Q: A cysteine sits in a helix at this binding site, with lysines and glutamates close by. What is the target, and what is the starting binder?

A: The target is a maltose acetyltransferase domain-containing protein, possibly just one domain of it, and the binder is an antibody Fv. All structures and binding effects here are computed estimates that no experiment has checked.

Target: MKEIEKMKAGLEYSYDDEVISMFKLKAIKNSTRFNAIDDSDFEKQYEVLCEILGSVGTNVMMCKRFSFDNGKNIFIGNNFTGNYNLTILDIKEVYIGDNVMIGPNTLIQQLIIH

Starting binder: VH: EVKLHQSGAELVNPGASVKISCKAPGYDDYDYEFEWVKQRPGHGLEWIGEIDALIGATNYNEKFKDKATFTADTSSNTAYMQLSSLTSDDSAVYYCAKMRKKYWGQGTTVTVSS VL: DIELTQSPSSMYASLGERVTITCKASQDVGNNLNWFQQKPGKSPKTLIYHTSLLKDGVPSRFSGSGSGQDYSLIISSLEFEDMGIYYCLQYSKHPWTFGGGTKLELK

Structure prediction before any mutation:
């Protein structure tokens, strides 16, 4: 089984695999893209979230600096505010419902249980 | 407006293979995903699958897994779809698209001679 | 596979008329639904993405709405150039699937 397939299935996988490294690079490029948008350009910020994330509802705002492992595994409902320095380690699917506010410097991660 | 340029029409014999190219003429540092779509008269639109040219990941519609093979050249921002073992049912217009970027190619007509 | 059922399959409408085309999904597709217009001999053209967002350059008479399993494309005042076939697409779950299309003709 390829390491990327193990990761998507929630199985243990190697971080030094070549495909996994390129996957991480894609996530870094997308995070960099979002964080480089002018702070006042709310329309562009939202448009880019729609391109990066798995799904996004209406009335969604994400403050800089937003970081993630994938993006496509993040599903956000309506009326969401993510405050400064939100990090979502979406190795597997992360579902966030409607009417959610997340405070600054928050980490959402999946734990590897030994 | 057409953002994706596909290779020209193909007239081929049954049992042959054909390879269709799809080039993104503009530079897009953040968008490596290409989708492929089949359209036959009277049969609507069918999603064949997708390729991420950066990480090499593919997803095929089960209907087409033995028919279509995707490859890509990241440096030229070009995706390819090879159709094998052609029959008259494969006569169609084939599109590439970047659906999250809302662009379509102009289409490539493949005609399998009877 | 998620089935998308468009209604009507074809219709006639007059210039200036409000036109509504529906797309019903067999299961929840969230906001991952697009609308396309296709004219004879041309590639599809994206009108609406993410259920309700208007693509740049598309006239404001087009709008999209919906959630869950029920989606609509609305043309507030039909113009001659709006003739063609309209398709919905879900990209919530693989395989991505299209609706069967709605042919819009001038009355």
């Amino acid at each position: 089984m390829k390491e990327i397939e193990k990761m998507k299935a929630g199985l243990e996988y190697s971080y030094d695999d070549e495909v996994i490294s390129m996957f991480k690079l894609k996530a870094i490029k997308n995070s960099t893209r979002f964080n480089a948008i002018d702070d006042s350009d709310f329309e562009k910020q939202y448009e880019v979230l729609c391109e990066i994330l798995g799904s996004v509802g209406t009335n969604v705002m994400m403050c800089k600096r937003f970081s993630f492992d994938n993006g496509k595994n993040i599903f956000i409902g309506n009326n969401f505010t993510g405050n400064y320095n939100l990090t979502i380690l979406d190795i597997k699917e992360v579902y966030i419902g409607d009417n959610v506010m997340i405070g600054p410097n928050t980490l959402i991660q999946q734990l590897i249980i030994h | 407006e057409v953002k994706l340029h596909q290779s020209g029409a193909e007239l081929v014999n049954p049992g042959a293979s054909v390879k269709i190219s799809c080039k993104a003429p503009g530079y897009d540092d953040y968008d490596y995903e290409f989708e492929w779509v089949k359209q036959r008269p009277g049969h609507g639109l069918e999603w064949i699958g997708e390729i991420d040219a950066l990480i090499g990941a593919t997803n095929y519609n089960e209907k087409f897994k033995d028919k279509a093979t995707f490859t890509a050249d990241t440096s030229s921002n070009t995706a390819y779809m090879q159709l094998s073992s052609l029959t008259s049912d494969d006569s169609a217009v084939y599109y590439c698209a970047k659906m999250r970027k809302k662009y379509w190619g102009q289409g490539t007509t493949v005609t399998v001679s009877s | 596979d998620i089935e998308l059922t468009q209604s009507p399959s074809s219709m006639y409408a007059s210039l200036g008329e409000r036109v509504t085309i529906t797309c019903k999904a067999s299961q929840d597709v969230g906001n991952n639904l697009n609308w396309f217009q296709q004219k004879p001999g041309k590639s599809p053209k994206t009108l609406i993405y993410h259920t309700s967002l208007l693509k740049d350059g598309v006239p404001s008479r087009f709008s999209g709405s919906g959630s869950g399993q029920d989606y609509s494309l609305i043309i507030s005042s039909l113009e001659f150039e709006d003739m063609g076939i309209y398709y919905c697409l879900q990209y919530s779950k693989h395989p991505w699937t299209f609706g069967g299309g709605t042919k819009l003709e001038l009355k």

H: and L: mark the heavy and light chains, and unprefixed residues belong to the target. Numbering is sequential along each chain. Each design is compared with the baseline, the best design so far.

Q: What do H:L54R and H:K101N do?

A: Predicted affinity is about the same, so the baseline stays. In CDR-H2, H:Leu54 rests against Met22 and Lys26, whereas arginine brings a positive charge near Lys29. In CDR-H3, asparagine gives up H:Lys101's salt bridge to Glu51 but also ends its closeness to the positive Arg33. Trading one repulsion for another may even things out.

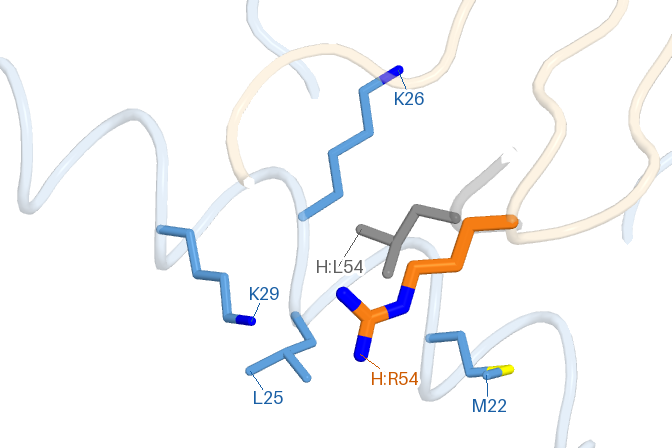
H:L54R near Met22, Leu25, Lys26 and Lys29, with the old side chain in gray, the new in orange and target residues in blue. The close-ups each come from a single predicted structure, whose polar contacts are dashed; the text goes by what most predictions agree on, which may be fewer bonds.

Q: How about H:A57V with L:S52H?

A: This design comes out ahead in the prediction. Neither original residue holds a steady contact. H:Val57 in CDR-H2 now reaches Phe23, while L:His52 in CDR-L2 hydrogen-bonds to Tyr46 and lies against it and Thr58. L:Asn31 loses its backbone hydrogen bond to Val56. Both larger side chains plausibly fill unused space, though their shares cannot be separated. Both enter the baseline.

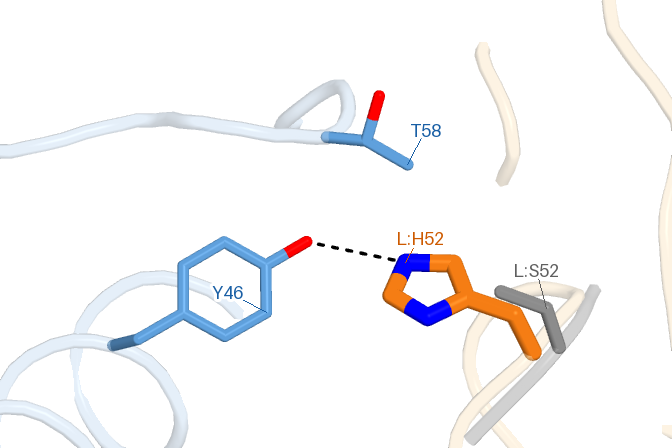
L:S52H beside Tyr46 and Thr58.

Q: What happens with H:Y30I and L:G30Y?

A: Predicted affinity is lower. H:Tyr30 in CDR-H1 spans Lys29 and Arg33, and isoleucine keeps only Arg33. In CDR-L1, tyrosine reaches Ser55 and Tyr95, where glycine only grazes Ser55 and Val56. The aromatic ring at H:30 may matter more, since it suits the long stems of lysine and arginine, but either change could be responsible.

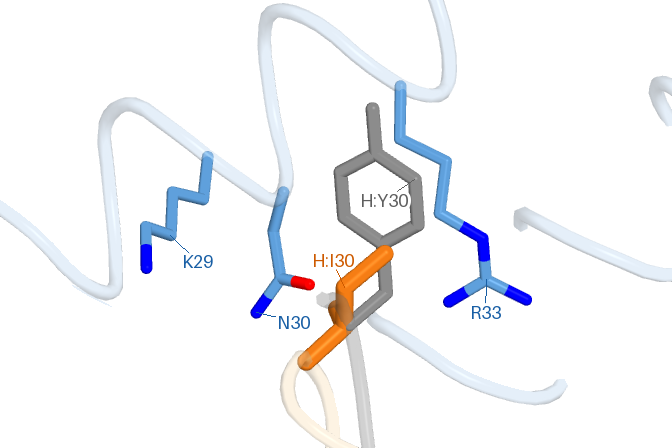
H:Y30I beside Lys29, Asn30 and Arg33.

Q: And H:V57T with L:L53V?

A: The pair underperforms in silico. Threonine has valine's shape with a hydroxyl replacing a methyl, and it loses the contact with Phe23. In CDR-L2, L:Leu53 sits against Tyr46, which the shorter valine hardly reaches. Both changes withdraw nonpolar surface from an aromatic ring, a likely cost.

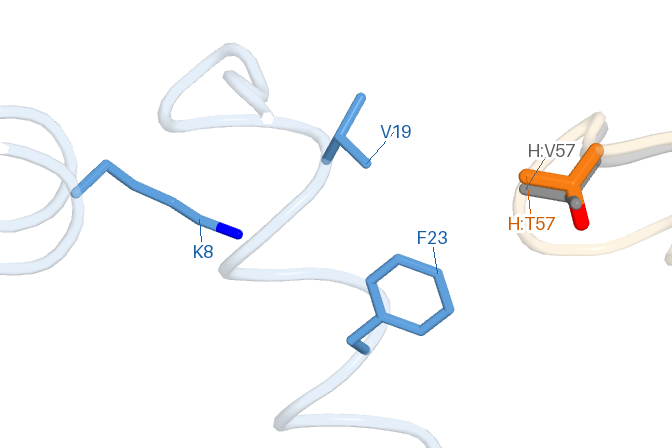
H:V57T near Lys8, Val19 and Phe23.

Q: What follows from H:Y30V and L:H52M?

A: Together they are predicted to impair binding. H:Val30, like isoleucine, retains Arg33 and loses Lys29. L:Met52 still touches Tyr46, but lacks histidine's hydrogen bond and its contact with Thr58. A new hydrogen bond from H:Tyr32 to Lys29 apparently does not compensate.

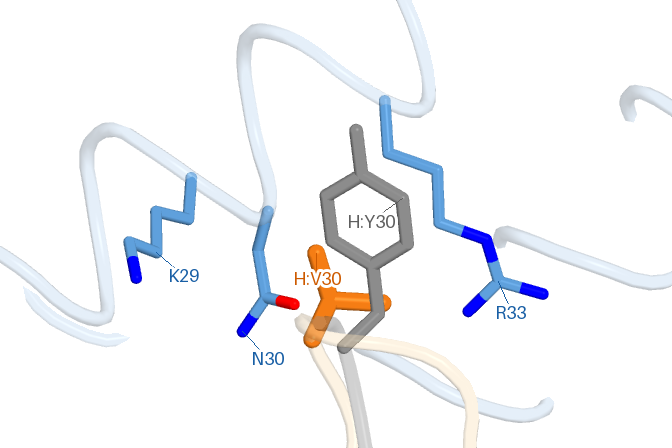
H:Y30V beside Lys29, Asn30 and Arg33.

Q: How do H:Y30S and H:L54Y fare?

A: They come out behind in the prediction. H:Tyr54 covers Met22 and Lys26, improving on a leucine that only brushes Met22 in this baseline. H:Ser30, however, keeps Arg33 without Lys29. That recurring loss points toward H:Tyr30 being valuable, although a second change accompanies it each time.

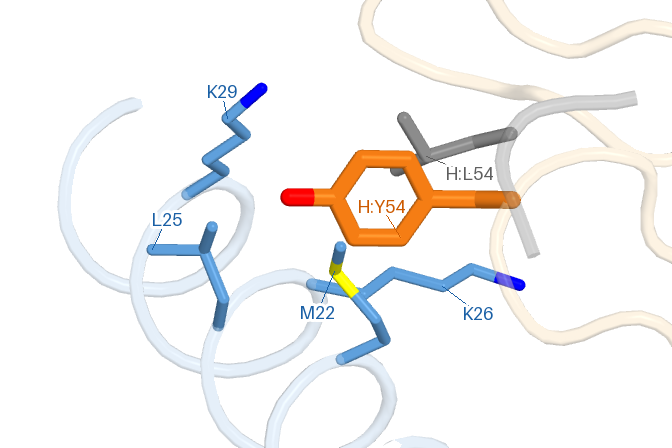
H:L54Y among Met22, Leu25, Lys26 and Lys29.

Q: What does H:K101A do on its own?

A: It is predicted to improve binding and joins the baseline. Alanine makes no steady contact, so both the Glu51 salt bridge and the like-charge approach to Arg33 disappear. Neighboring H:Arg100 now settles against Glu51 and hydrogen-bonds to its backbone. The lysine may cost more in repulsion and crowding than its salt bridge returns. With the earlier asparagine, H:L54R could have masked similar relief.

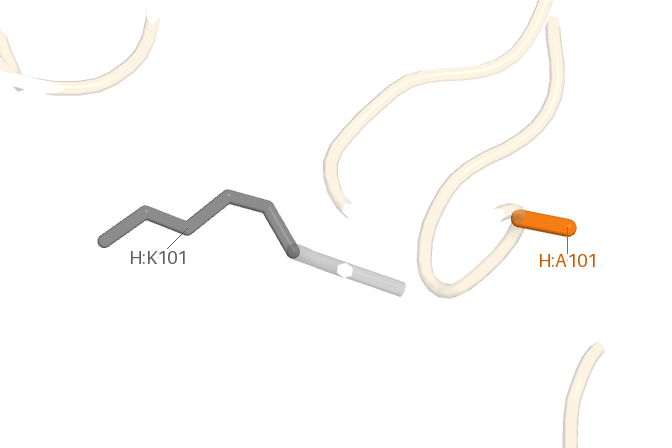
H:K101A, with the old binder laid onto the new pose and no target residue close enough to draw.

Q: What about H:Y32V and H:L54I?

A: The design underperforms in silico. H:Tyr32 in CDR-H1 skims Lys29, and valine has no steady contact. H:Leu54, which leans on Lys29 in this baseline, becomes an isoleucine touching Met22. Salt bridges rearrange elsewhere, and H:Ile55 leaves Lys26. Reduced cover over these lysines is a possible cause.

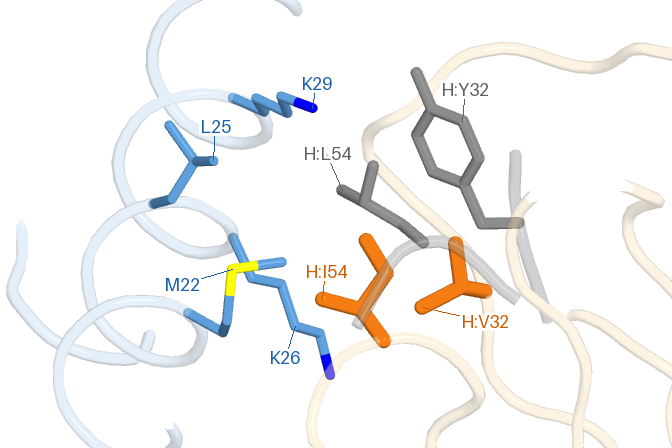
H:Y32V and H:L54I near Met22, Leu25, Lys26 and Lys29.

Q: What is the effect of H:D52S?

A: Predicted affinity is lower. H:Asp52 in CDR-H2 lies against Lys26 and forms a salt bridge with it, while the short, neutral serine does neither. H:Leu54 and H:Ile55 also lose their contacts with Lys29 and Lys26, despite new salt bridges elsewhere. This single change suggests that the aspartate helps seat the whole loop.

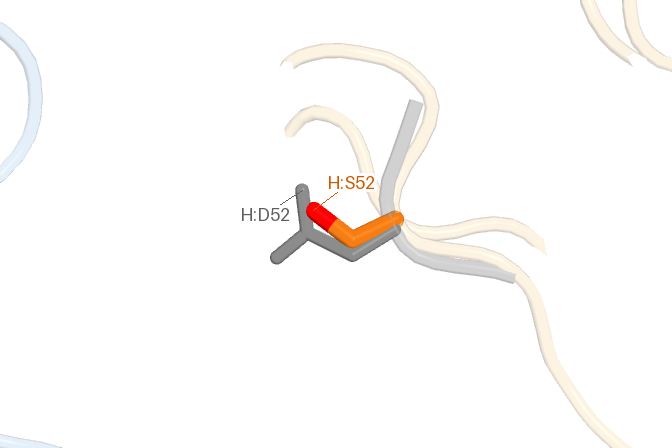
H:D52S, with the old binder laid onto the new pose and no target residue close enough to draw.

Q: How does H:I55E with H:R100Q compare?

A: It comes out behind in the prediction. H:Ile55 in CDR-H2 contacts Met22 and Lys26, whereas glutamate forms salt bridges with Lys8 and Lys26 and touches Phe23. H:Gln100 loses arginine's hold on Glu51 and only grazes Cys50 and Lys72. The binder shifts, and both H:Glu33 and H:Asp52 lose their salt bridges to Lys26. The new acid may be displacing partners that lysine already has.

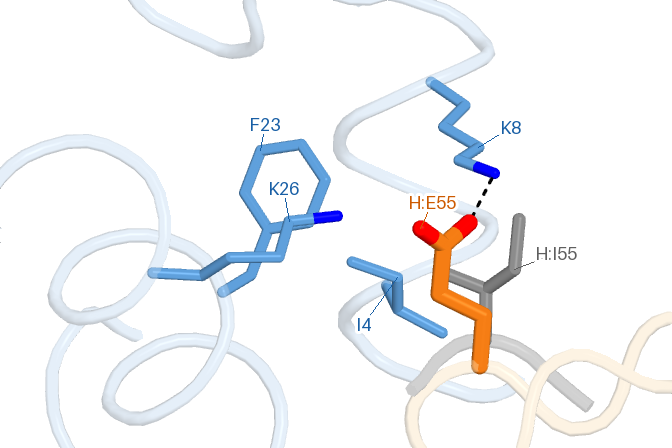
H:I55E near Ile4, Lys8, Phe23 and Lys26, with the old binder laid onto the new pose.

Q: And H:I55L with L:L53Q?

A: Predicted affinity is far lower. H:Leu55 touches Met22 and Phe23 in place of Met22 and Lys26, and L:Gln53 still meets Tyr46. The binder moves, loosening H:Asp52 from Lys26, H:Leu54 from Lys29 and H:Arg100 from the Glu51 backbone. Altered branching or added polarity could contribute, but the local contacts do not explain so large a drop.

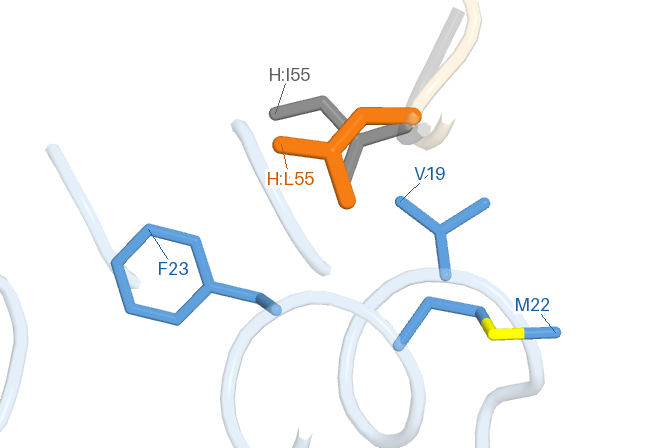
H:I55L near Val19, Met22 and Phe23, with the old binder laid onto the new pose.

Q: What comes of H:Y30N and L:N32R?

A: This design falls far behind in the prediction. In the baseline, H:Tyr30 covers Lys29 and Arg33, and L:Asn32 in CDR-L1 hydrogen-bonds to the Gly54 backbone. The altered binder has no reliable placement, so its contacts cannot be read. Arginine may be too long for a spot so near the target's backbone, but that is conjecture.

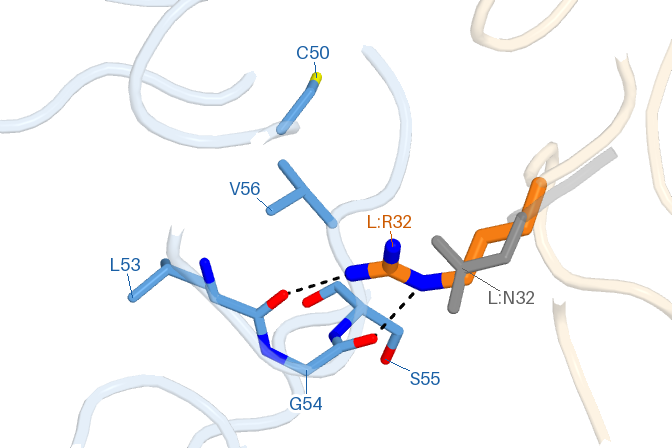
L:N32R near Cys50, Leu53, Gly54, Ser55 and Val56.

Q: What do H:Y30D and H:I55F give?

A: They underperform in silico by a wide margin. H:Asp30 holds neither Lys29 nor Arg33, despite its complementary charge. H:Phe55 keeps Met22 and Lys26 and adds Leu25, but the binder sits differently and H:Asp52 no longer nestles against Lys26. Charge seems a poor substitute for tyrosine's broad surface, and the bulkier phenylalanine may also push the loop aside.

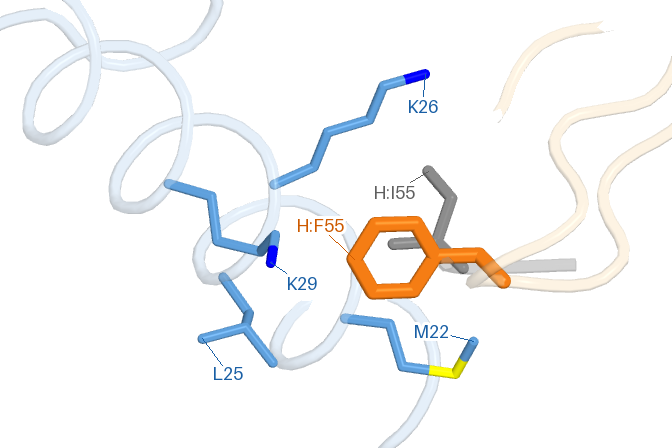
H:I55F among Met22, Leu25, Lys26 and Lys29.

Q: How about L:Y49R and L:H50Y?

A: The pair outperforms the baseline in silico and is carried forward. L:Tyr49, a framework residue, hydrogen-bonds to Glu47, whereas arginine forms salt bridges with both Glu47 and Glu51. In CDR-L2, L:His50 touches Cys50 and Val56 and bonds to the Val56 backbone. Tyrosine instead bonds to the Cys50 backbone and lies over Cys50 and Glu51, while H:Arg100 leaves Glu51. Matching the acidic patch with a positive charge is a plausible gain, though neither change is isolated.

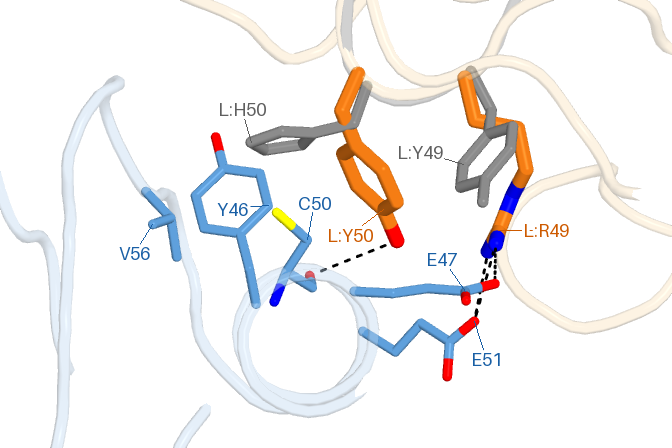
L:Y49R and L:H50Y beside Tyr46, Glu47, Cys50, Glu51 and Val56.

Q: What happens with H:R100D and L:N32S?

A: They are predicted to impair binding. H:Asp100 turns a like-charge approach to Lys72 into a salt bridge, but gives up arginine's hydrogen bonds to the backbone of Cys50 and Leu53. L:Ser32 loses the hydrogen bond to Gly54 and scarcely reaches it. These backbone bonds appear to be worth more than the new charge pair.

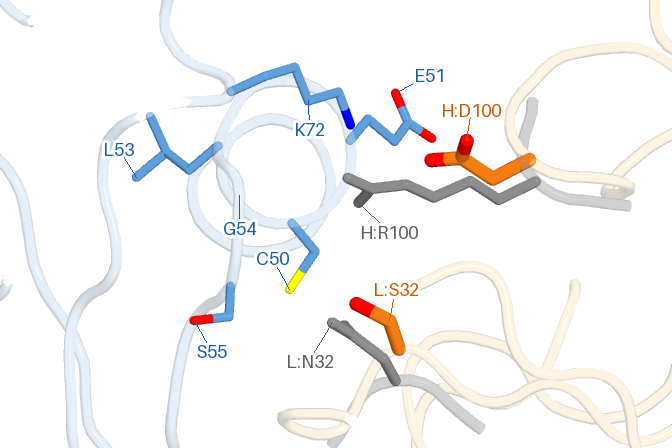
H:R100D and L:N32S near Cys50, Glu51, Leu53, Gly54, Ser55 and Lys72.

Q: Which design is best overall?

A: The one carrying H:A57V, H:K101A, L:Y49R, L:H50Y and L:S52H. Its predicted affinity is far higher than the starting binder's, with moderate confidence in the modelled interface.

Final binder: VH: EVKLHQSGAELVNPGASVKISCKAPGYDDYDYEFEWVKQRPGHGLEWIGEIDALIGVTNYNEKFKDKATFTADTSSNTAYMQLSSLTSDDSAVYYCAKMRAKYWGQGTTVTVSS VL: DIELTQSPSSMYASLGERVTITCKASQDVGNNLNWFQQKPGKSPKTLIRYTHLLKDGVPSRFSGSGSGQDYSLIISSLEFEDMGIYYCLQYSKHPWTFGGGTKLELK

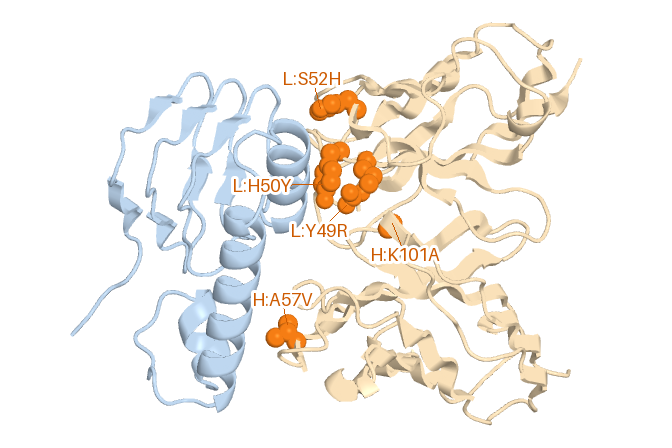
The final complex, with the target in pale blue, the binder in pale orange and side chains that differ from the start as orange spheres.

Q: What does this target want from a binder?

A: Along the basic helix, the predictions favor acids at H:33 and H:52 for Lys26, and tyrosine at H:30 across Lys29 and Arg33. Around Met22 and Phe23, they favor nonpolar side chains of modest size: H:Leu54, H:Ile55 and H:Val57.

At Glu47 and Glu51, they favor positive partners, L:Arg49 and H:Lys102. Nearby, L:Tyr50 covers Cys50, L:His52 meets Tyr46 and L:Leu53 rests against Glu47. The backbone from Cys50 to Val56 takes hydrogen bonds from H:Arg100, L:Tyr50, L:Asn31 and L:Asn32.

The predictions argue against lysine at H:101, where alanine does better, and against losing H:Asp52. Less certainly, because those changes come in pairs, they disfavor shrinking H:Tyr30, replacing H:Ile55, or adding salt bridges at the expense of established packing and backbone hydrogen bonds.